Designing a minibinder against a Selenomonas helix-turn-helix protein

The binder covered a patch on a DNA-binding helix-turn-helix protein from Selenomonas: a lysine-rich loop, a helix displaying small and branched hydrophobic side chains beside an arginine, and a turn leading into the polar start of the next helix.

Target sequence: MLNIERGEGEVRETKKKTNLLVARVASGKTQRQVAQEAQINERVYQNYEYDENEPRIRTAIRIADALGVKDVRSLWGGNPVRA

Starting binder, 79 residues: MSKKEAEKLLEDFIKFVERLAKKSKSKELRDFFNIVLKNNVKKLKKLLEKGMLEDFVETLEEVRQDIKVIVESSEEEEQ

Predicted starting complex, target first:
């Protein structure tokens, strides 16, 4: 049961480290603050942070802007974050 | 919650993240925890200054959970 991490992307019972999570925590902004600045619902933003969904490109750009990140590839479309 | 209790929680959070930075063997991880400390303490202090204690607690709880996730995931990757 607990050894199902090799397949799919996965609905997990525990939050998983994502590039987006790391960047937001480094920024000092809450999920609510980033969602507000990116003009999306906080729950929708949380789904992006939990890797449950992916934002469309214009939303991804607004999120990157809220976080002060210049390169969207550092948040999406690259290798997992090595913290 | 009182302001004194909130200040104690902030002090404990600072010590916690400082300890994580000192334990980190990679410069990248140390830099990350130092940035986290700088930006999140700044926000938390501003909330205390404004007397926004409910927002302070919510923010602190969120960032503590986030750090736990990051630390636990990083430990799993190191094996």
């Amino acid at each position: 049961m607990l050894n199902i991490e090799r397949g799919e992307g996965e609905v997990r019972e525990t939050k998983k480290k994502t590039n987006l999570l790391v960047a937001r925590v480094a920024s000092g902004k809450t999920q609510r603050q980033v969602a507000q600045e990116a003009q999306i619902n906080e729950r929708v933003y949380q789904n992006y942070e939990y890797d449950e969904n992916e934002p469309r490109i214009r939303t991804a750009i607004r999120i990157a802007d809220a976080l002060g990140v210049k390169d969207v590839r550092s948040l999406w479309g690259g290798n997992p974050v090595r913290a | 919650m009182s302001k004194k209790e909130a200040e104690k929680l902030l002090e404990d959070f600072i010590k916690f993240v400082e300890r994580l930075a000192k334990k980190s063997k990679s410069k990248e991880l140390r830099d990350f925890f130092n940035i986290v400390l700088k930006n999140n303490v700044k926000k938390l202090k501003k909330l205390l200054e404004k007397g926004m204690l409910e927002d302070f607690v919510e923010t602190l709880e969120e960032v503590r959970q986030d750090i736990k996730v990051i630390v636990e995931s990083s430990e799993e990757e190191e094996q």

The binder met this surface with its second and third helices. Helix 2 lay against target Val22, Val25 and Ala26 and reached Gln33, while helix 3 ran from target Arg32 past Arg24 and Leu21 to the loop at Lys15 to Lys17. Every structure here, and every gain, loss or lack of change in binding, was computed rather than measured. Each candidate was made from, and compared with, the best design up to that point, called the working design.

1. K43Y, I70G and S74D were predicted to weaken binding greatly. In helix 2, Lys43 had hydrogen-bonded to target Gln33. In helix 3, Ile70 had rested against target Lys17, Leu21, Val22 and Val25, and Ser74 had hydrogen-bonded to Lys17. The candidate could not be placed reliably, so its contacts were unknown. Glycine removes hydrophobic surface and destabilizes helices, making I70G a plausible culprit.

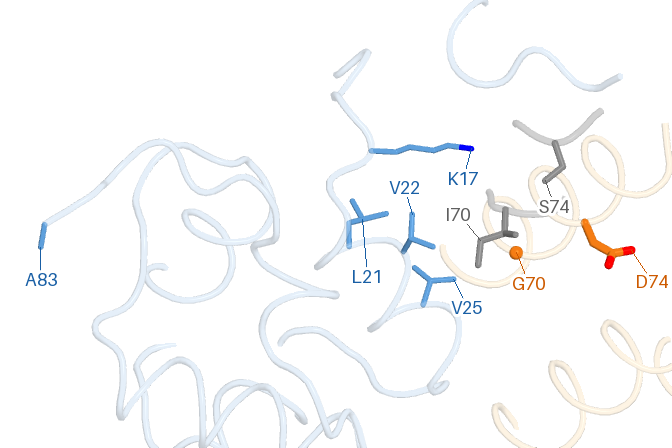
Binder mutations I70G and S74D near target Lys17, Leu21, Val22 and Val25, with old side chains gray, new ones orange and target residues blue. Only one of the repeated predictions is pictured each time, with dashes for its possible hydrogen bonds; the discussion ignores those that don't recur across predictions.

2. For K43Y, D66Y and E77D, the predicted effect was strongly negative. Asp66, in helix 3, had formed a salt bridge with target Arg24; tyrosine instead touched target Lys15 and Leu21 and hydrogen-bonded to Gln31. Tyr43 lay against target Gln33 without the hydrogen bond, and the shorter Asp77 lost the salt bridge to target Lys17. The binder shifted, also separating its Glu62 from Arg24. The new contacts apparently could not replace these charge pairs.

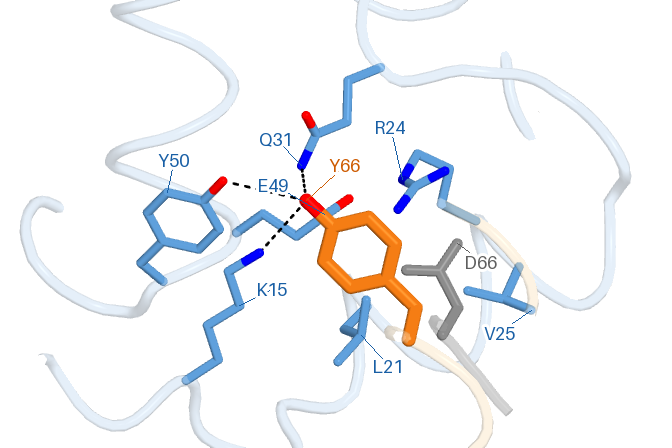
Binder mutation D66Y with target Lys15, Leu21, Arg24 and Gln31.

3. The candidate with D66Q, S74I and E77D was expected to be a much weaker binder. No trustworthy complex emerged. Glutamine lacks the charge that paired with target Arg24, isoleucine cannot make serine's hydrogen bond to target Lys17, and aspartate has less reach than glutamate. Helix 3 may thus have lost several polar anchors at once.

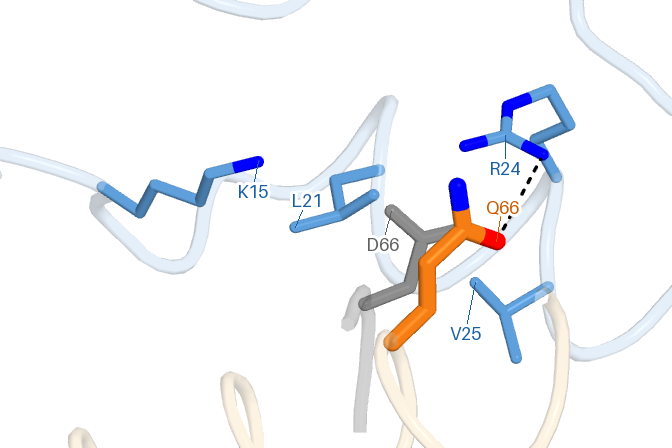
Binder mutation D66Q with target Lys15, Leu21, Arg24 and Val25.

4. E28Q, K43E and D66L were predicted to diminish binding sharply. Binder position 28, in helix 2, made no lasting contact before or after. Glu43 left target Gln33 for Gly28, and Leu66 settled against target Val22 and Val25 as the binder moved. Leucine suits those valines but cannot pair with Arg24, which may explain part of the loss.

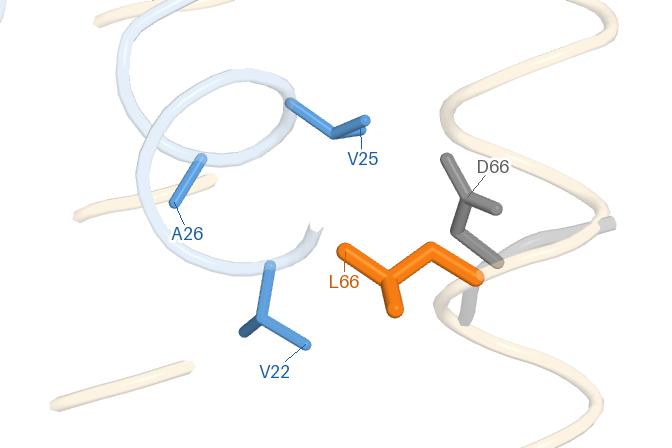
Binder mutation D66L near target Val22, Val25 and Ala26, with the old binder laid onto the new pose.

5. N40E, E58L and E62Y were predicted to be very harmful. Asn40, in helix 2, had hydrogen-bonded to the backbone of target Val25, while Glu58 and Glu62, in helix 3, had paired with target Arg32 and Arg24, respectively. The candidate's placement was too uncertain to read contacts, but removing two acids that faced arginines probably contributed.

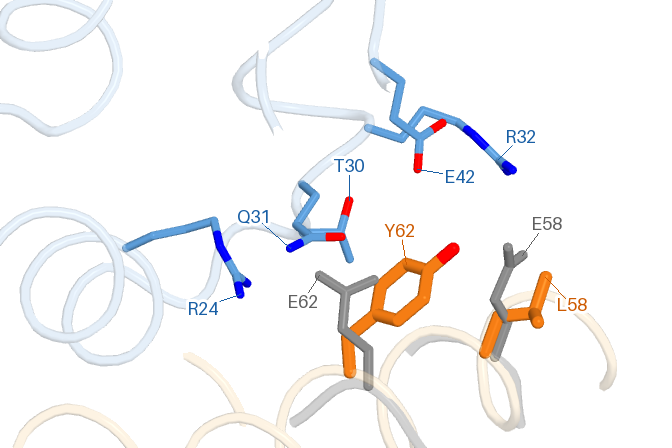
Binder mutations E62Y and E58L near target Arg24, Thr30, Gln31 and Arg32, with the candidate laid onto the earlier design's pose.

6. V36A and K46R, both in helix 2, were predicted to strengthen binding. Ala36 touched target Val25 just as valine had, position 46 remained off the interface, and binder Ile35 lost contact with target Ala26. These contacts did not explain the gain, although alanine does favor helices more than valine. Both mutations entered the working design.

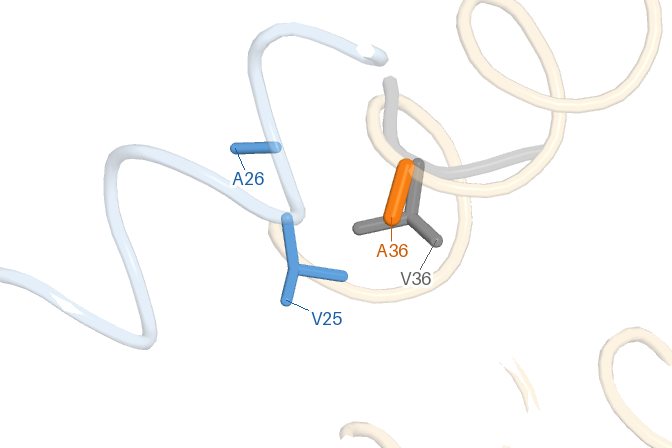
Binder mutation V36A with target Val25 and Ala26.

7. L29M, V41S and V69F were predicted to boost binding. In the working design, Val69 of helix 3 had touched only target Leu21; phenylalanine also reached Lys15, Lys16 and Lys17. Binder Ile35 regained target Ala26, while Ile70 lost Lys17. A ring lying along the lysines' hydrocarbon stems could account for the gain, though the helix 2 mutations at 29 and 41, neither in steady contact, may have helped indirectly. All three were carried forward.

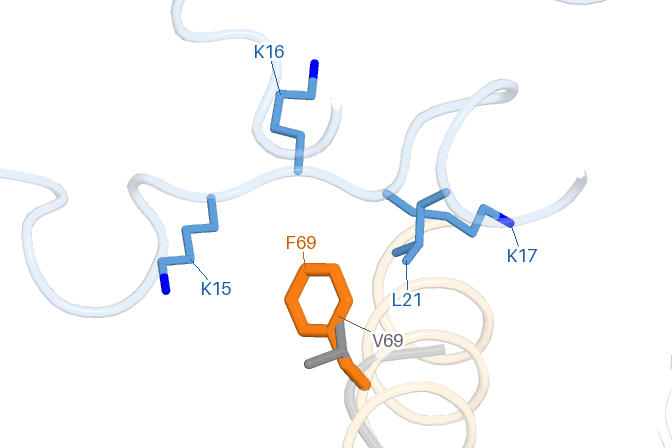
Binder mutation V69F with target Lys15, Lys16, Lys17 and Leu21.

8. With E62Y and F69W, the predicted effect was negative. Tyr62 kept contact with target Thr30 and hydrogen-bonded to Gln31, but gave up the Arg24 salt bridge. Trp69 held target Lys15 and Leu21 and reached Tyr50, at the expense of Lys16 and Lys17. The missing charge, a poorer fit for the larger ring, or both could have been responsible.

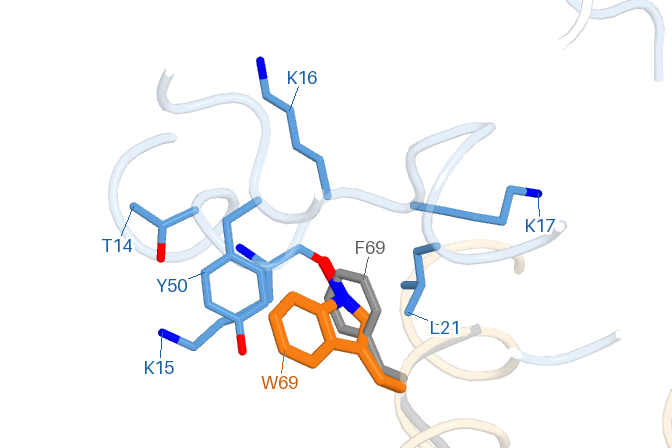
Binder mutation F69W with target Lys15, Lys16, Lys17, Leu21 and Tyr50.

9. S73A and E76A, late in helix 3, were predicted to be harmless, leaving binding about the same. Ala73 sat against target Lys17 as serine had, and position 76 had no steady partner either way. Binder Asp66 lost its touch on target Leu21. The serine hydroxyl and the acid both seemed dispensable, but the working design stayed as it was.

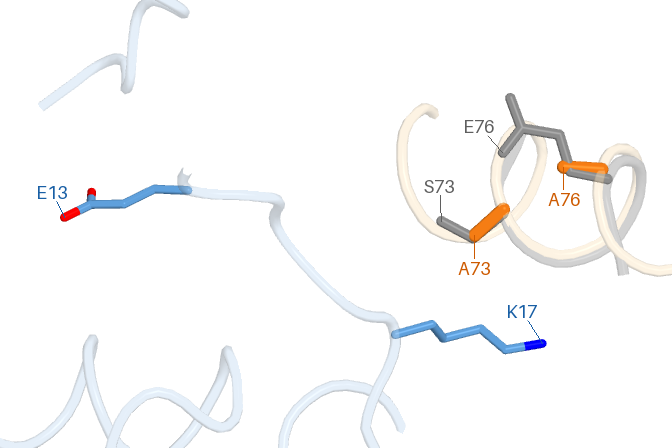
Binder mutations S73A and E76A near target Glu13 and Lys17.

10. F32E and K43E were expected to give a far weaker binder. Phe32, in helix 2, had covered target Val22, Val25 and Ala26, whereas glutamate reached only Val22. Glu43 merely grazed target Gly28 and Gln33. Placing a charge against a hydrophobic patch was probably costly, as losing the Gln33 hydrogen bond may also have been.

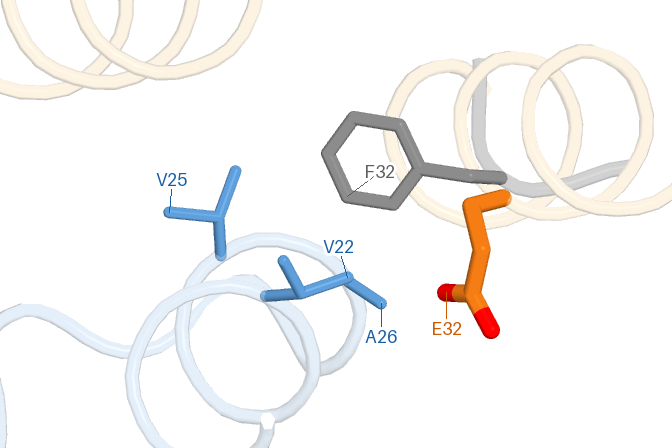
Binder mutation F32E with target Val22, Val25 and Ala26.

11. E62K and F69G were predicted to weaken binding. Neither new residue held any lasting contact, and binder Thr59 came away from target Thr30. Lysine would be repelled by target Arg24, and glycine offers nothing to replace the ring against Leu21 and the lysine loop, so both mutations likely contributed.

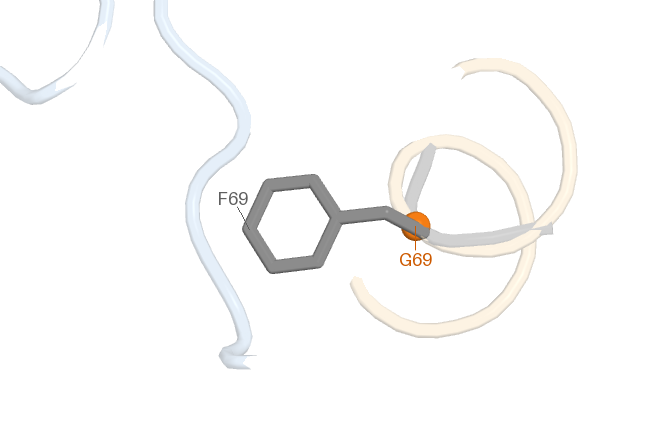
Binder mutation F69G, with the old binder laid onto the new pose and no target residue near enough to draw.

12. I35G, A36D and E62T were predicted to be highly harmful. Ile35 and Ala36 had touched target Ala26 and Val25, respectively, and Glu62 had paired with Arg24. No dependable pose was found. The candidate put a flexible glycine and a charge where helix 2 had met nonpolar surface, and removed an acid from helix 3; any of these could have mattered.

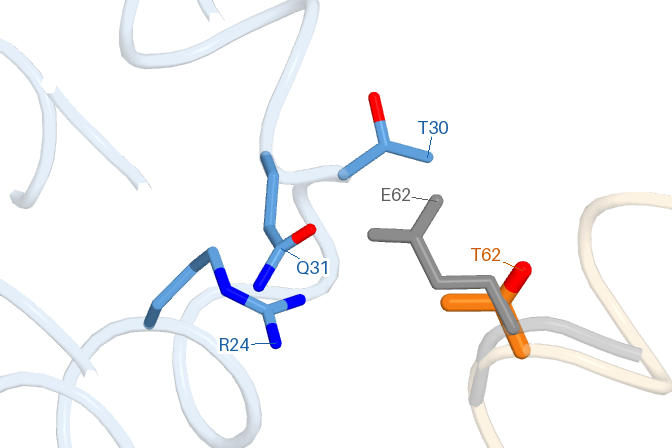
Binder mutation E62T with target Arg24, Thr30 and Gln31.

13. N39F and K43R, in helix 2, were predicted to diminish binding severely. Phe39 still touched target Ser27 but could not make asparagine's hydrogen bond to the Ala26 backbone. Arg43 only brushed target Gly28, Thr30 and Gln33, and binder Glu62 lost its Arg24 salt bridge and its Gln31 hydrogen bond. The bulkier pair may have disturbed the polar network around the target's turn.

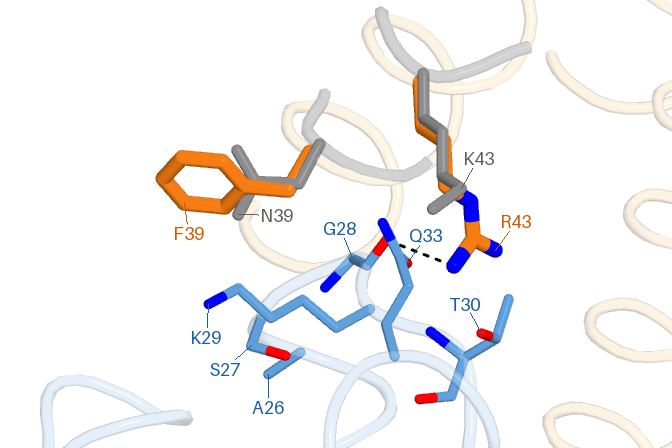
Binder mutations K43R and N39F with target Ala26, Ser27, Gly28, Thr30 and Gln33.

14. K43P and E77R had a negative predicted effect. Proline, which tends to distort helices, lost the hydrogen bond to target Gln33 and scarcely reached Gly28. Arg77 abandoned target Lys17 for faint contact with Pro80 and Val81, as might follow from charge repulsion. Binder Ile70 regained Lys17, but Glu62 lost its salt bridge to target Arg24.

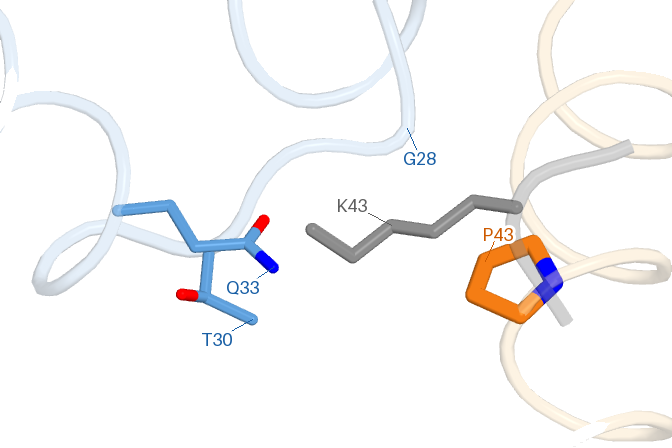
Binder mutation K43P with target Gly28, Thr30 and Gln33.

15. The candidate with K43R and S73E was expected to be a weaker binder. Arg43 preserved the hydrogen bond to target Gln33, and Glu73 rested against target Lys17 without forming a salt bridge. The visible losses lay elsewhere: binder Thr59 and Glu62 left target Thr30, and Glu62 no longer paired with Arg24. Which mutation caused this was unclear.

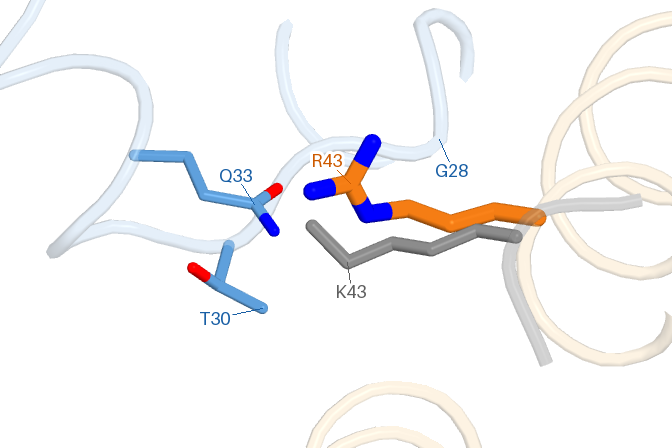
Binder mutation K43R with target Gly28, Thr30 and Gln33.

16. E62I, F69L and E76R were predicted to be harmful. Ile62 held none of glutamate's contacts with target Arg24, Thr30 and Gln31, and Leu69 retained only target Lys15 and Leu21. Binder Arg76 and Lys43 gained hydrogen bonds to the backbones of target Lys15 and Gly28, respectively, but these apparently did not offset the lost salt bridge and reduced packing.

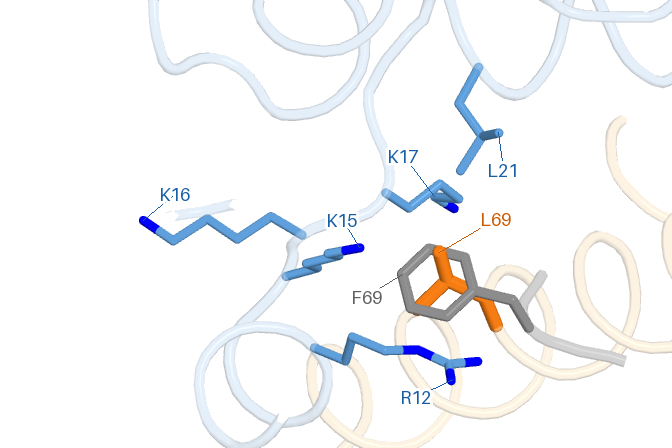
Binder mutation F69L with target Lys15, Lys16, Lys17 and Leu21.

The best design overall was candidate 7, carrying L29M, V36A, V41S, K46R and V69F. It was predicted to bind far more strongly than the starting design, with a confidently modelled interface.

Final binder: MSKKEAEKLLEDFIKFVERLAKKSKSKEMRDFFNIALKNNSKKLKRLLEKGMLEDFVETLEEVRQDIKFIVESSEEEEQ

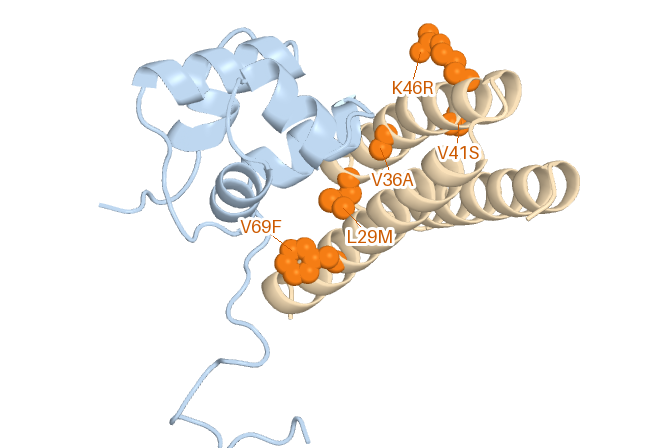
The whole final complex, with the target pale blue, the binder pale orange and side chains that differ from the start as orange spheres.

Because mutations always came in groups, the preferences at individual positions remained inferences. The predictions favored a hydrophobic center: binder Phe32, Ile35, a small Ala36 and Ile70 over target Leu21, Val22, Val25 and Ala26. At binder position 69 they favored phenylalanine, which spanned Leu21 and the lysine loop more fully than valine, leucine or tryptophan.

Around that center, the predictions favored acids facing the target's basic residues, with binder Glu62 and Asp66 at Arg24 and Glu77 at Lys17. They also favored keeping the hydrogen bonds from binder Asn39 and Asn40 to the target backbone, from Lys43 to Gln33, and from Ser74 to Lys17. Every candidate that replaced binder Lys43, Glu62 or Asp66 was predicted to bind less well, whereas positions 73 and 76 tolerated alanine. The changes to avoid, by these predictions, were glycine or charge in the hydrophobic center, bulky replacements at the target's turn, and any loss of the acids facing Arg24.